Interviewer: The target is a cyanovirin-N domain-containing protein from Hypholoma sublateritium.

Target sequence: MLVRNTFLALVVLAYGGGAASVPGVADVVAGSTAAASSNITALKEVGLNIFGIEIGSRNQATVAWDSSLNPCSHFVPVAQPGAYECGRRFTISRQEGFTLEGCGGNMVIHQNGRLWGRCVRAIGHFACTNSATISTRLHCQQ

Starting minibinder: SEEEREIAEQVERMMEENRQMVILYVLEQNGKEELAPDSKAAEEWVKKNGAESLERLREKLKKVLRRQRREARQQ

Predicted structure:
Amino acid sequence: MLVRNTFLALVVLAYGGGAASVPGVADVVAGSTAAASSNITALKEVGLNIFGIEIGSRNQATVAWDSSLNPCSHFVPVAQPGAYECGRRFTISRQEGFTLEGCGGNMVIHQNGRLWGRCVRAIGHFACTNSATISTRLHCQQ
Amino acid sequence: SEEEREIAEQVERMMEENRQMVILYVLEQNGKEELAPDSKAAEEWVKKNGAESLERLREKLKKVLRRQRREARQQ
Repeated sequence: MLVRNTFLALVVLAYGGGAASVPGVADVVAGSTAAASSNITALKEVGLNIFGIEIGSRNQATVAWDSSLNPCSHFVPVAQPGAYECGRRFTISRQEGFTLEGCGGNMVIHQNGRLWGRCVRAIGHFACTNSATISTRLHCQQ
Repeated sequence: SEEEREIAEQVERMMEENRQMVILYVLEQNGKEELAPDSKAAEEWVKKNGAESLERLREKLKKVLRRQRREARQQ
């Protein structure tokens, strides 16, 4: 059974604990998803290149790419085969300073040391030229 | 109006949450693609020279959000 947007609820709620009551996890998820979808659509309509980040494997190496692009021609290296993949900087769509974090647990993307987006498991398989394949492991978004 | 205030606040949140993409957009609109959008040089350039481009972007976003709200009301 795939864990899709059944994200691990980080208790953002406990984070805000002194000020106001925080909505329940379901409310936060629903509100965030709806607002994020509407905002992303507006940003794309005015010409911003809003993207998600896919994390996957190519020849056992860790690679990343813009979720809107074909990974066969747009992947960037993150880690060599067998290497620890968190904390390594990579660039997507001219945006620098991304790192994968949370290895061994709930994985996220940081940008320049700040939380950029959260990752969920994703499944994808791309047959590239020269018999290379890329398989998706994570989809990450703001 | 209250709706316009809410839309303006939403636009500011969107632009702040997507700061590097907004900087990149402004740089591209002004032919400054050589500057890295997360660099101090790019931030300084946009602060000094980007106000007009930023305001045009705000107005475009407001227009899209007004349309989205109208469409949501018509269901």

All structures and binding changes here are computed predictions, unconfirmed by measurement.

Tell me whether D38S affects how the binder binds the target.

Designer: It seems to: predicted binding improves. Asp38, in a binder loop, sits near the target's Glu96, negative against negative. Serine packs against Glu96 and hydrogen-bonds to it, probably turning repulsion into attraction. This design becomes the incumbent, the best so far and the base for further mutations.

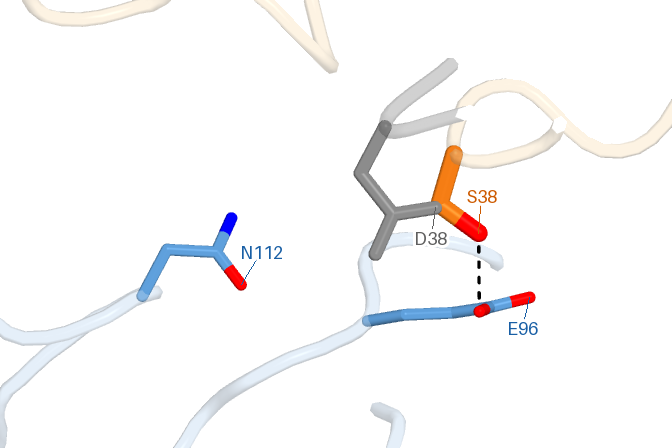
D38S near target Glu96 and Asn112, with the old side chain gray, the new one orange and target residues blue. Dashes in these pictures mark polar contacts in a single prediction; only those that persist from model to model count as bonds in the text.

Interviewer: Explain what E17Q does to binding.

Designer: It enhances predicted binding and is carried forward. Glu17, in the binder's first helix, only grazes the target's Arg114, and glutamine has no steady contact. Binder Met21 also loses its packing against target Ile50. These contacts don't explain the gain.

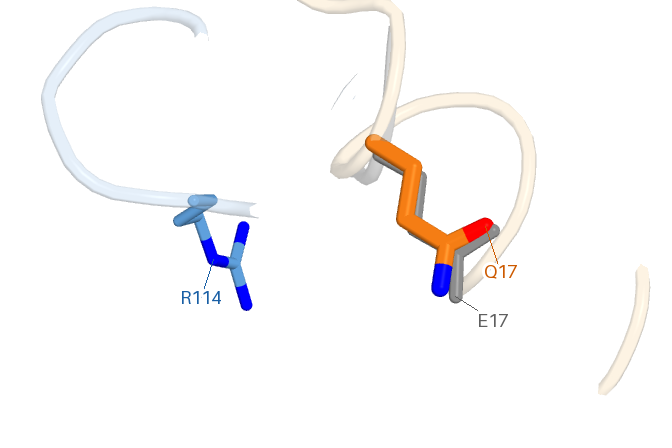
E17Q with target Arg114.

Interviewer: Tighter or looser after Q20Y with P37Y?

Designer: Far looser, by prediction. Gln20, in the binder's second helix, packs against target Gln95 and Glu96 and hydrogen-bonds to the Glu96 backbone, while binder Pro37 rests on target Arg94. With both tyrosines, no reliable pose emerges. The rings may crowd this polar loop, but neither can be blamed individually.

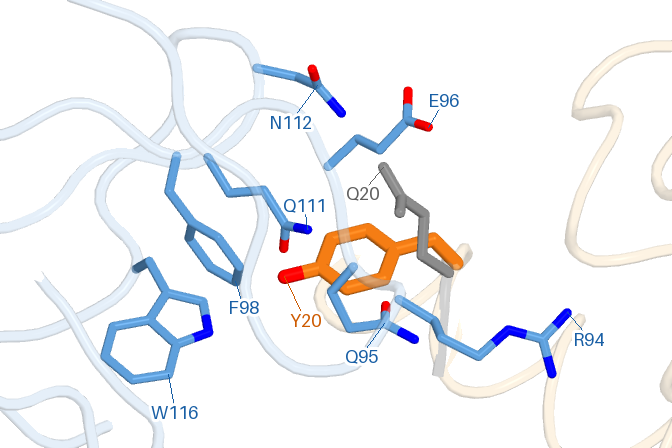
Q20Y overlaid on the earlier pose, near target Arg94, Gln95 and Glu96.

Interviewer: Does binding get worse or better with R19I?

Designer: Much worse, most likely. Arg19, in the second helix, has no steady target contact. Isoleucine packs against the target's N-terminal Arg4, Phe7 and Leu8, and the binder's Val46 also meets Phe7. The pose shifts, costing binder Gln20 its packing on target Glu96 and binder Gln68 its hydrogen bond to the backbone of the target's Ser38. The new greasy patch may favor a competing arrangement.

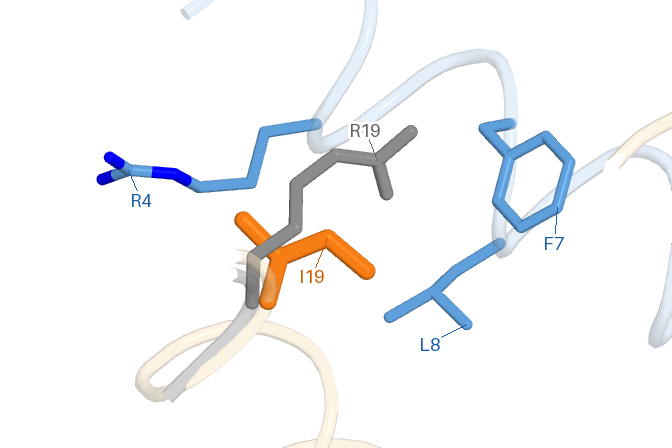
R19I with target Arg4, Phe7 and Leu8, the old binder overlaid on the new pose.

Interviewer: If the binder carried S38N and K60E, would binding get stronger?

Designer: No, it is predicted to weaken sharply, with no dependable pose. Binder Ser38 bonds to target Glu96, and Lys60, in the third helix, packs against target Val46. Asparagine may fit the loop poorly, or glutamate may be a poor substitute for lysine's long carbon chain. This design cannot separate the two.

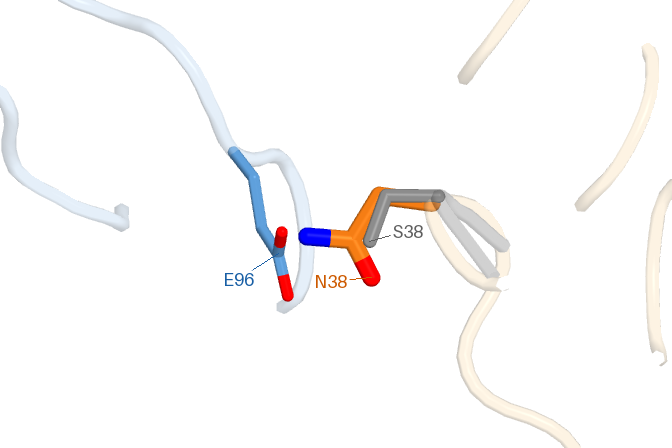
S38N overlaid on the earlier pose, beside target Glu96.

Interviewer: Does Q20A help or hurt?

Designer: It hurts predicted binding badly. Alanine cannot make glutamine's hydrogen bond to the target's Glu96 backbone and only brushes Gln95. The pose moves, binder Met21 loses its packing and backbone hydrogen bond with Gln95, and binder Asn18 loses its hydrogen bond to target Gln142. I infer that Gln20 anchors this region.

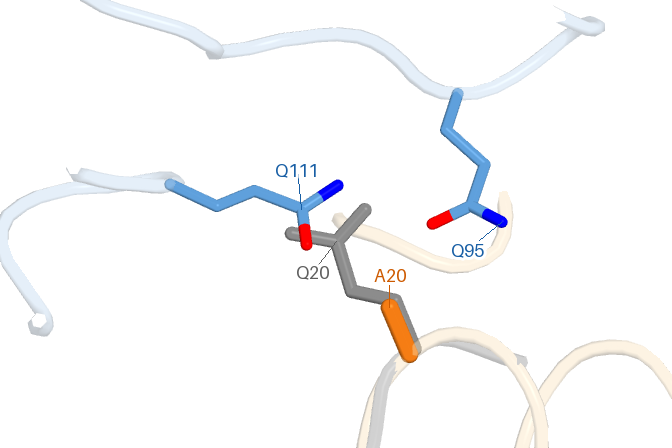
Q20A with target Gln95 and Gln111, the old binder overlaid on the new pose.

Interviewer: Tell me whether S38N with L57I affects binding.

Designer: It seems to: modelled binding weakens greatly. Asn38 makes no steady contact where serine held target Glu96. In the third helix, Leu57 packs against target Val46 and Leu48, whereas isoleucine, branching closer to the backbone, only skims Leu48. Binder Met21 and Leu24 gain packing on target Ile50 and Arg94, but the Asn18 bond to target Gln142 and Gln20's packing on Glu96 disappear. Either mutation could be responsible.

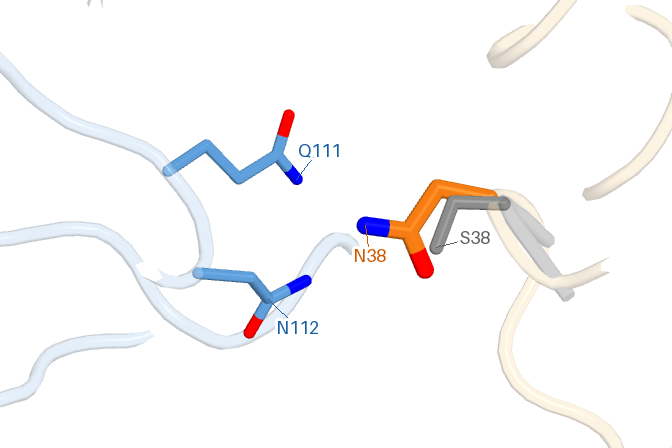
S38N with target Gln111 and Asn112, the old binder overlaid on the new pose.

Interviewer: Explain what E33W and L35W do together.

Designer: They severely impair predicted binding, leaving no trustworthy pose. Both binder loop residues hydrogen-bond to target Arg94 through their backbones. Tryptophan has the same backbone atoms, so perhaps the bulky rings disturb the loop shape that presents them.

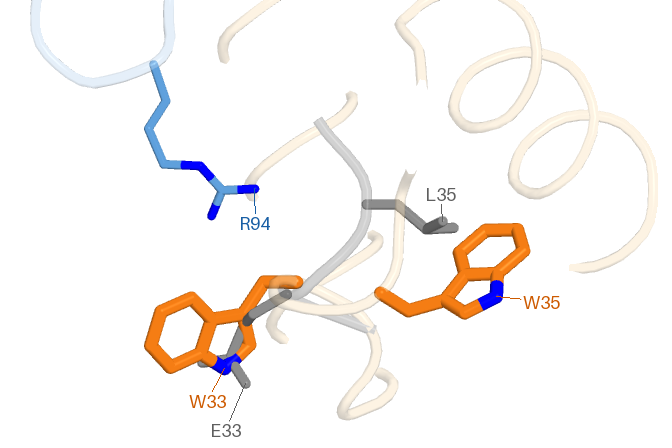
E33W and L35W overlaid on the earlier pose, beside target Arg94.

Interviewer: Tighter or looser after Q10E?

Designer: Neither, really, in the prediction. Glutamine and glutamate in the first helix both hydrogen-bond to target Asn39, whose amide can donate to either. Binder Gln68 gains packing on the target's Ser38, with no evident benefit. The incumbent stays.

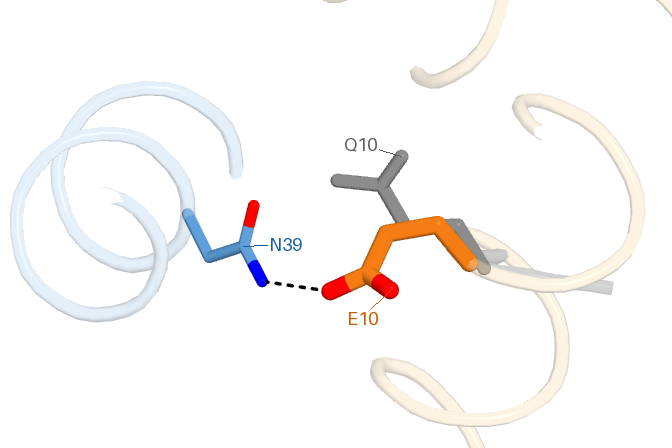
Q10E with target Asn39.

Interviewer: Is the V22T variant worse or better?

Designer: Most likely neither, so it isn't kept. Valine and the similarly shaped threonine, in the second helix, both make only glancing contact with target Leu48. Swapping a methyl for a hydroxyl probably matters little at this margin.

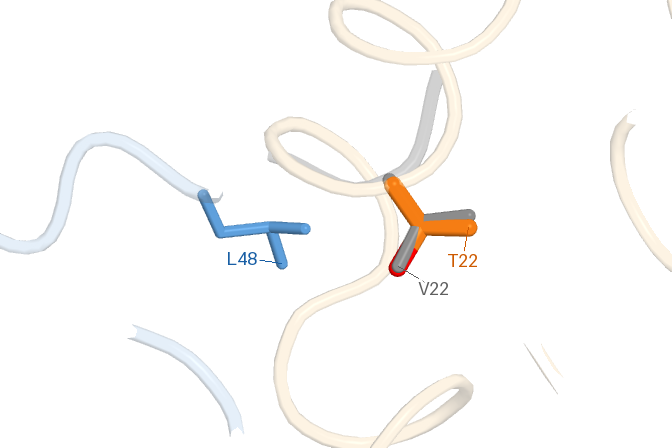
V22T with target Leu48.

Interviewer: Would S38T with L61R strengthen binding?

Designer: No, it is expected to weaken it greatly, and no convincing pose is found. Leu61, in the third helix, packs against target Ala42, Leu43 and Val46, an unwelcoming patch for arginine's charge. But threonine also adds a methyl where binder Ser38 meets target Glu96, so the cause is unresolved.

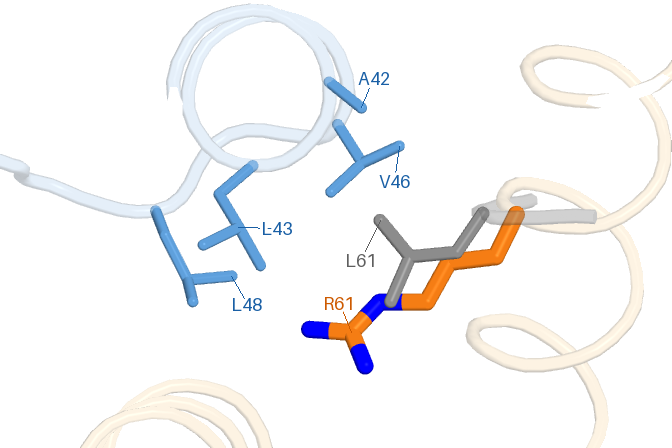
L61R overlaid on the earlier pose, with target Ala42, Leu43, Val46 and Leu48.

Interviewer: Does L61Y alone help or hurt?

Designer: It hurts greatly in the model, again without a reliable pose. Leucine's seat on target Ala42, Leu43 and Val46 apparently cannot accommodate a larger ring with a polar tip. Like arginine, tyrosine is both longer and more polar than leucine.

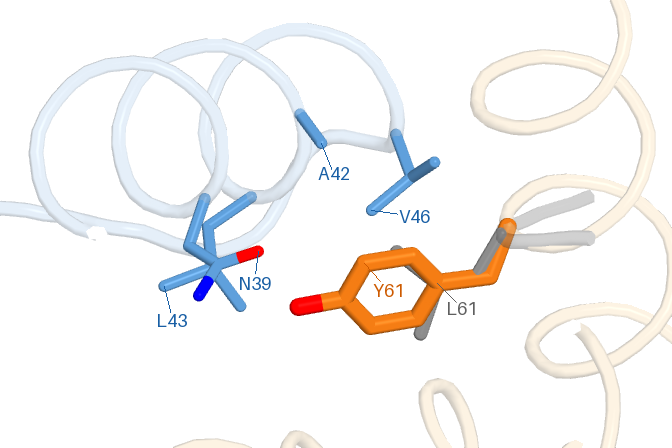
L61Y with target Asn39, Ala42, Leu43 and Val46.

Interviewer: Tell me whether M21A with A51E affects binding.

Designer: It seems to: predicted binding improves greatly, making this the incumbent. Met21, in the second helix, packs against target Leu48, Asn49, Phe51 and Gln95, with a backbone hydrogen bond to Gln95. Alanine only grazes Leu48, Asn49, Ile50 and Gln95, and the pose shifts. Binder position 51, in the third helix, has no steady contact before or after. Less bulk might let the binder settle better, or glutamate might act indirectly, but the contacts don't establish either.

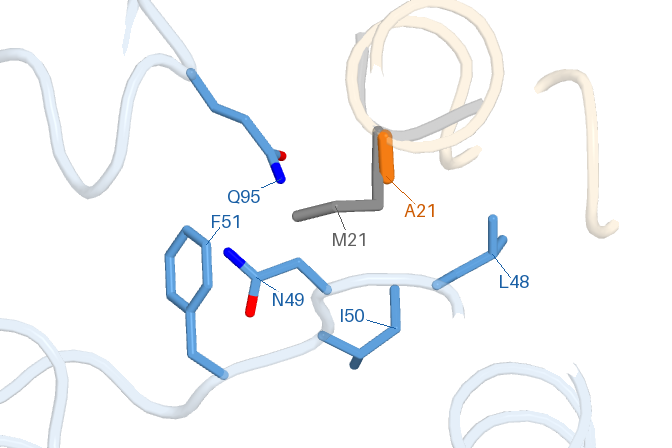
M21A with target Leu48, Asn49, Ile50, Phe51 and Gln95.

Interviewer: Explain what P37W with R67V does.

Designer: It strongly impairs predicted binding. Pro37 packs on target Arg94, and Arg67, in the third helix, forms a salt bridge with target Glu45. Neither replacement keeps a steady contact. In the shifted pose, binder Gln20 loses its hold on target Gln95 and Glu96, and binder Asn18 trades its bond to target Gln142 for packing on Leu43. Binder Arg19 also approaches the like-charged Arg114 of the target.

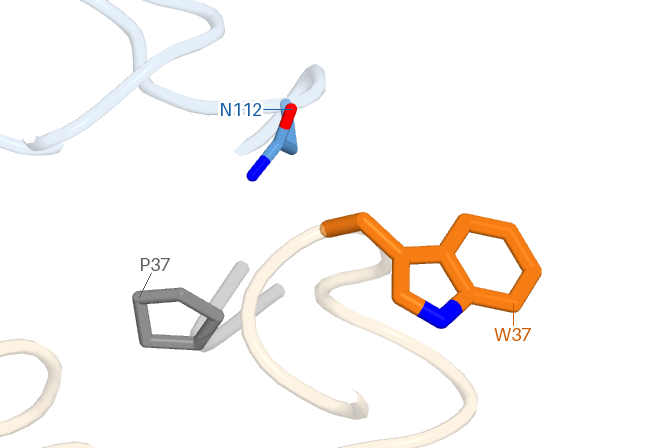
P37W with target Asn112, the old binder overlaid on the new pose.

Interviewer: Tighter or looser after E16A with R67S?

Designer: Neither, by prediction, so the incumbent stays. Alanine drops Glu16's faint contact from the first helix to target Arg114, and serine gives up the salt bridge to target Glu45. That bridge looks dispensable, which casts suspicion on P37W in the previous design, though valine and serine need not behave alike.

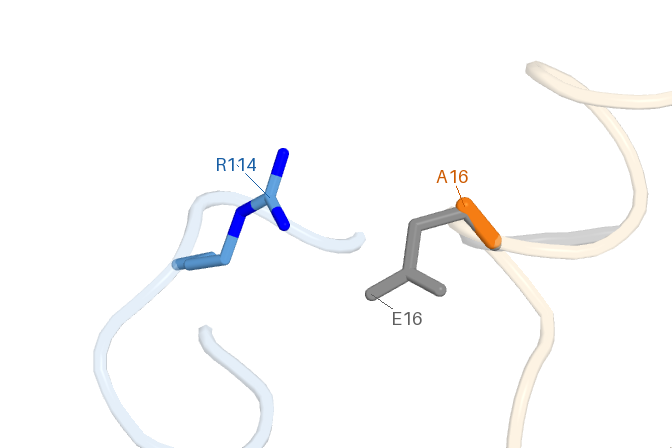
E16A with target Arg114.

Interviewer: Worse or better with L57Y?

Designer: Worse, most likely. Tyrosine still packs against target Val46 and Leu48, and binder Asn18 and Val22 gain packing on Leu48. The contacts don't explain the loss, though leucine's shape may simply suit this hydrophobic surface better.

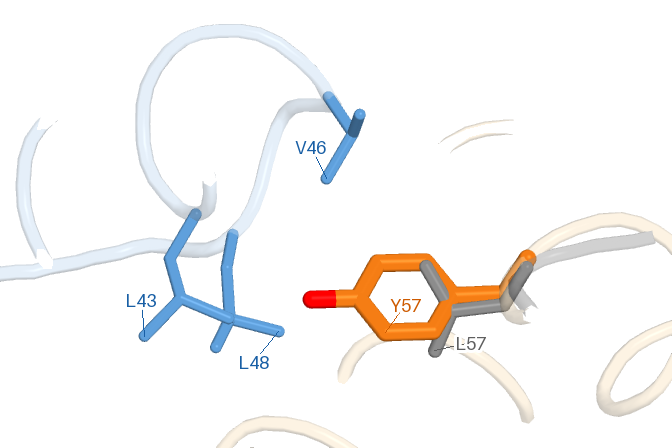
L57Y with target Leu43, Val46 and Leu48, the old binder overlaid on the new pose.

Interviewer: If the binder carried Q17E, would binding get stronger?

Designer: No, predicted binding stays about the same, and glutamine is retained. The pose shifts, but both residues only brush target Arg114 and Gln142. The earlier advantage of E17Q may therefore depend on the surrounding design.

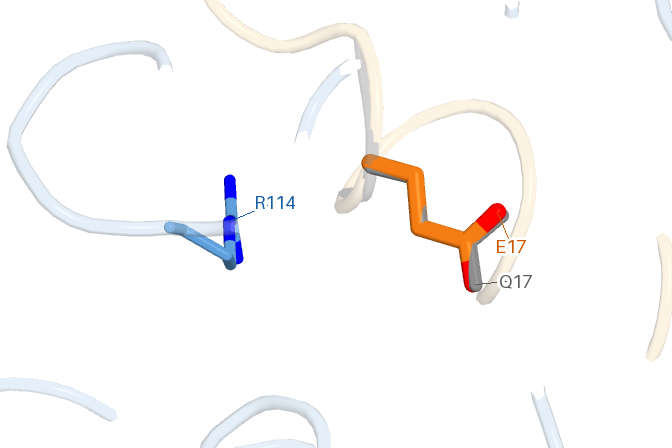
Q17E with target Arg114, the old binder overlaid on the new pose.

Interviewer: Which design is best overall?

Designer: The one carrying D38S, E17Q, M21A and A51E. Its interface is confidently modelled, and it is predicted to bind far better than the start.

Final sequence: SEEEREIAEQVERMMEQNRQAVILYVLEQNGKEELAPSSKAAEEWVKKNGEESLERLREKLKKVLRRQRREARQQ

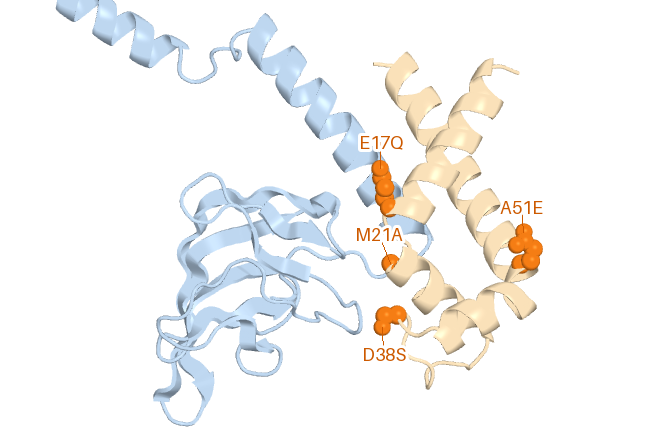
The final complex, with the target pale blue, the binder pale orange and side chains differing from the start as orange spheres.

Interviewer: What does this target want from a binder?

Designer: The predictions favor covering two surfaces. The target's hydrophobic Ala42, Leu43, Val46 and Leu48 suit leucines at binder positions 57 and 61, flanked by Met14, Tyr25, Lys60 and Val64. Its polar loop from Arg94 to Glu96 suits glutamine at binder position 20, a small, neutral serine at 38, and a loop presenting Pro37 and the backbones of residues 33 and 35 to Arg94. Alanine at 21 and glutamate at 51 are favored as a pair, while positions 10, 16, 22 and 67 tolerate the changes tried.

The predictions argue against a negative charge beside target Glu96, trimming binder Gln20, tyrosine at 57 or 61, a greasy residue at 19 and, less certainly, bulky aromatics in the binder loop facing Arg94.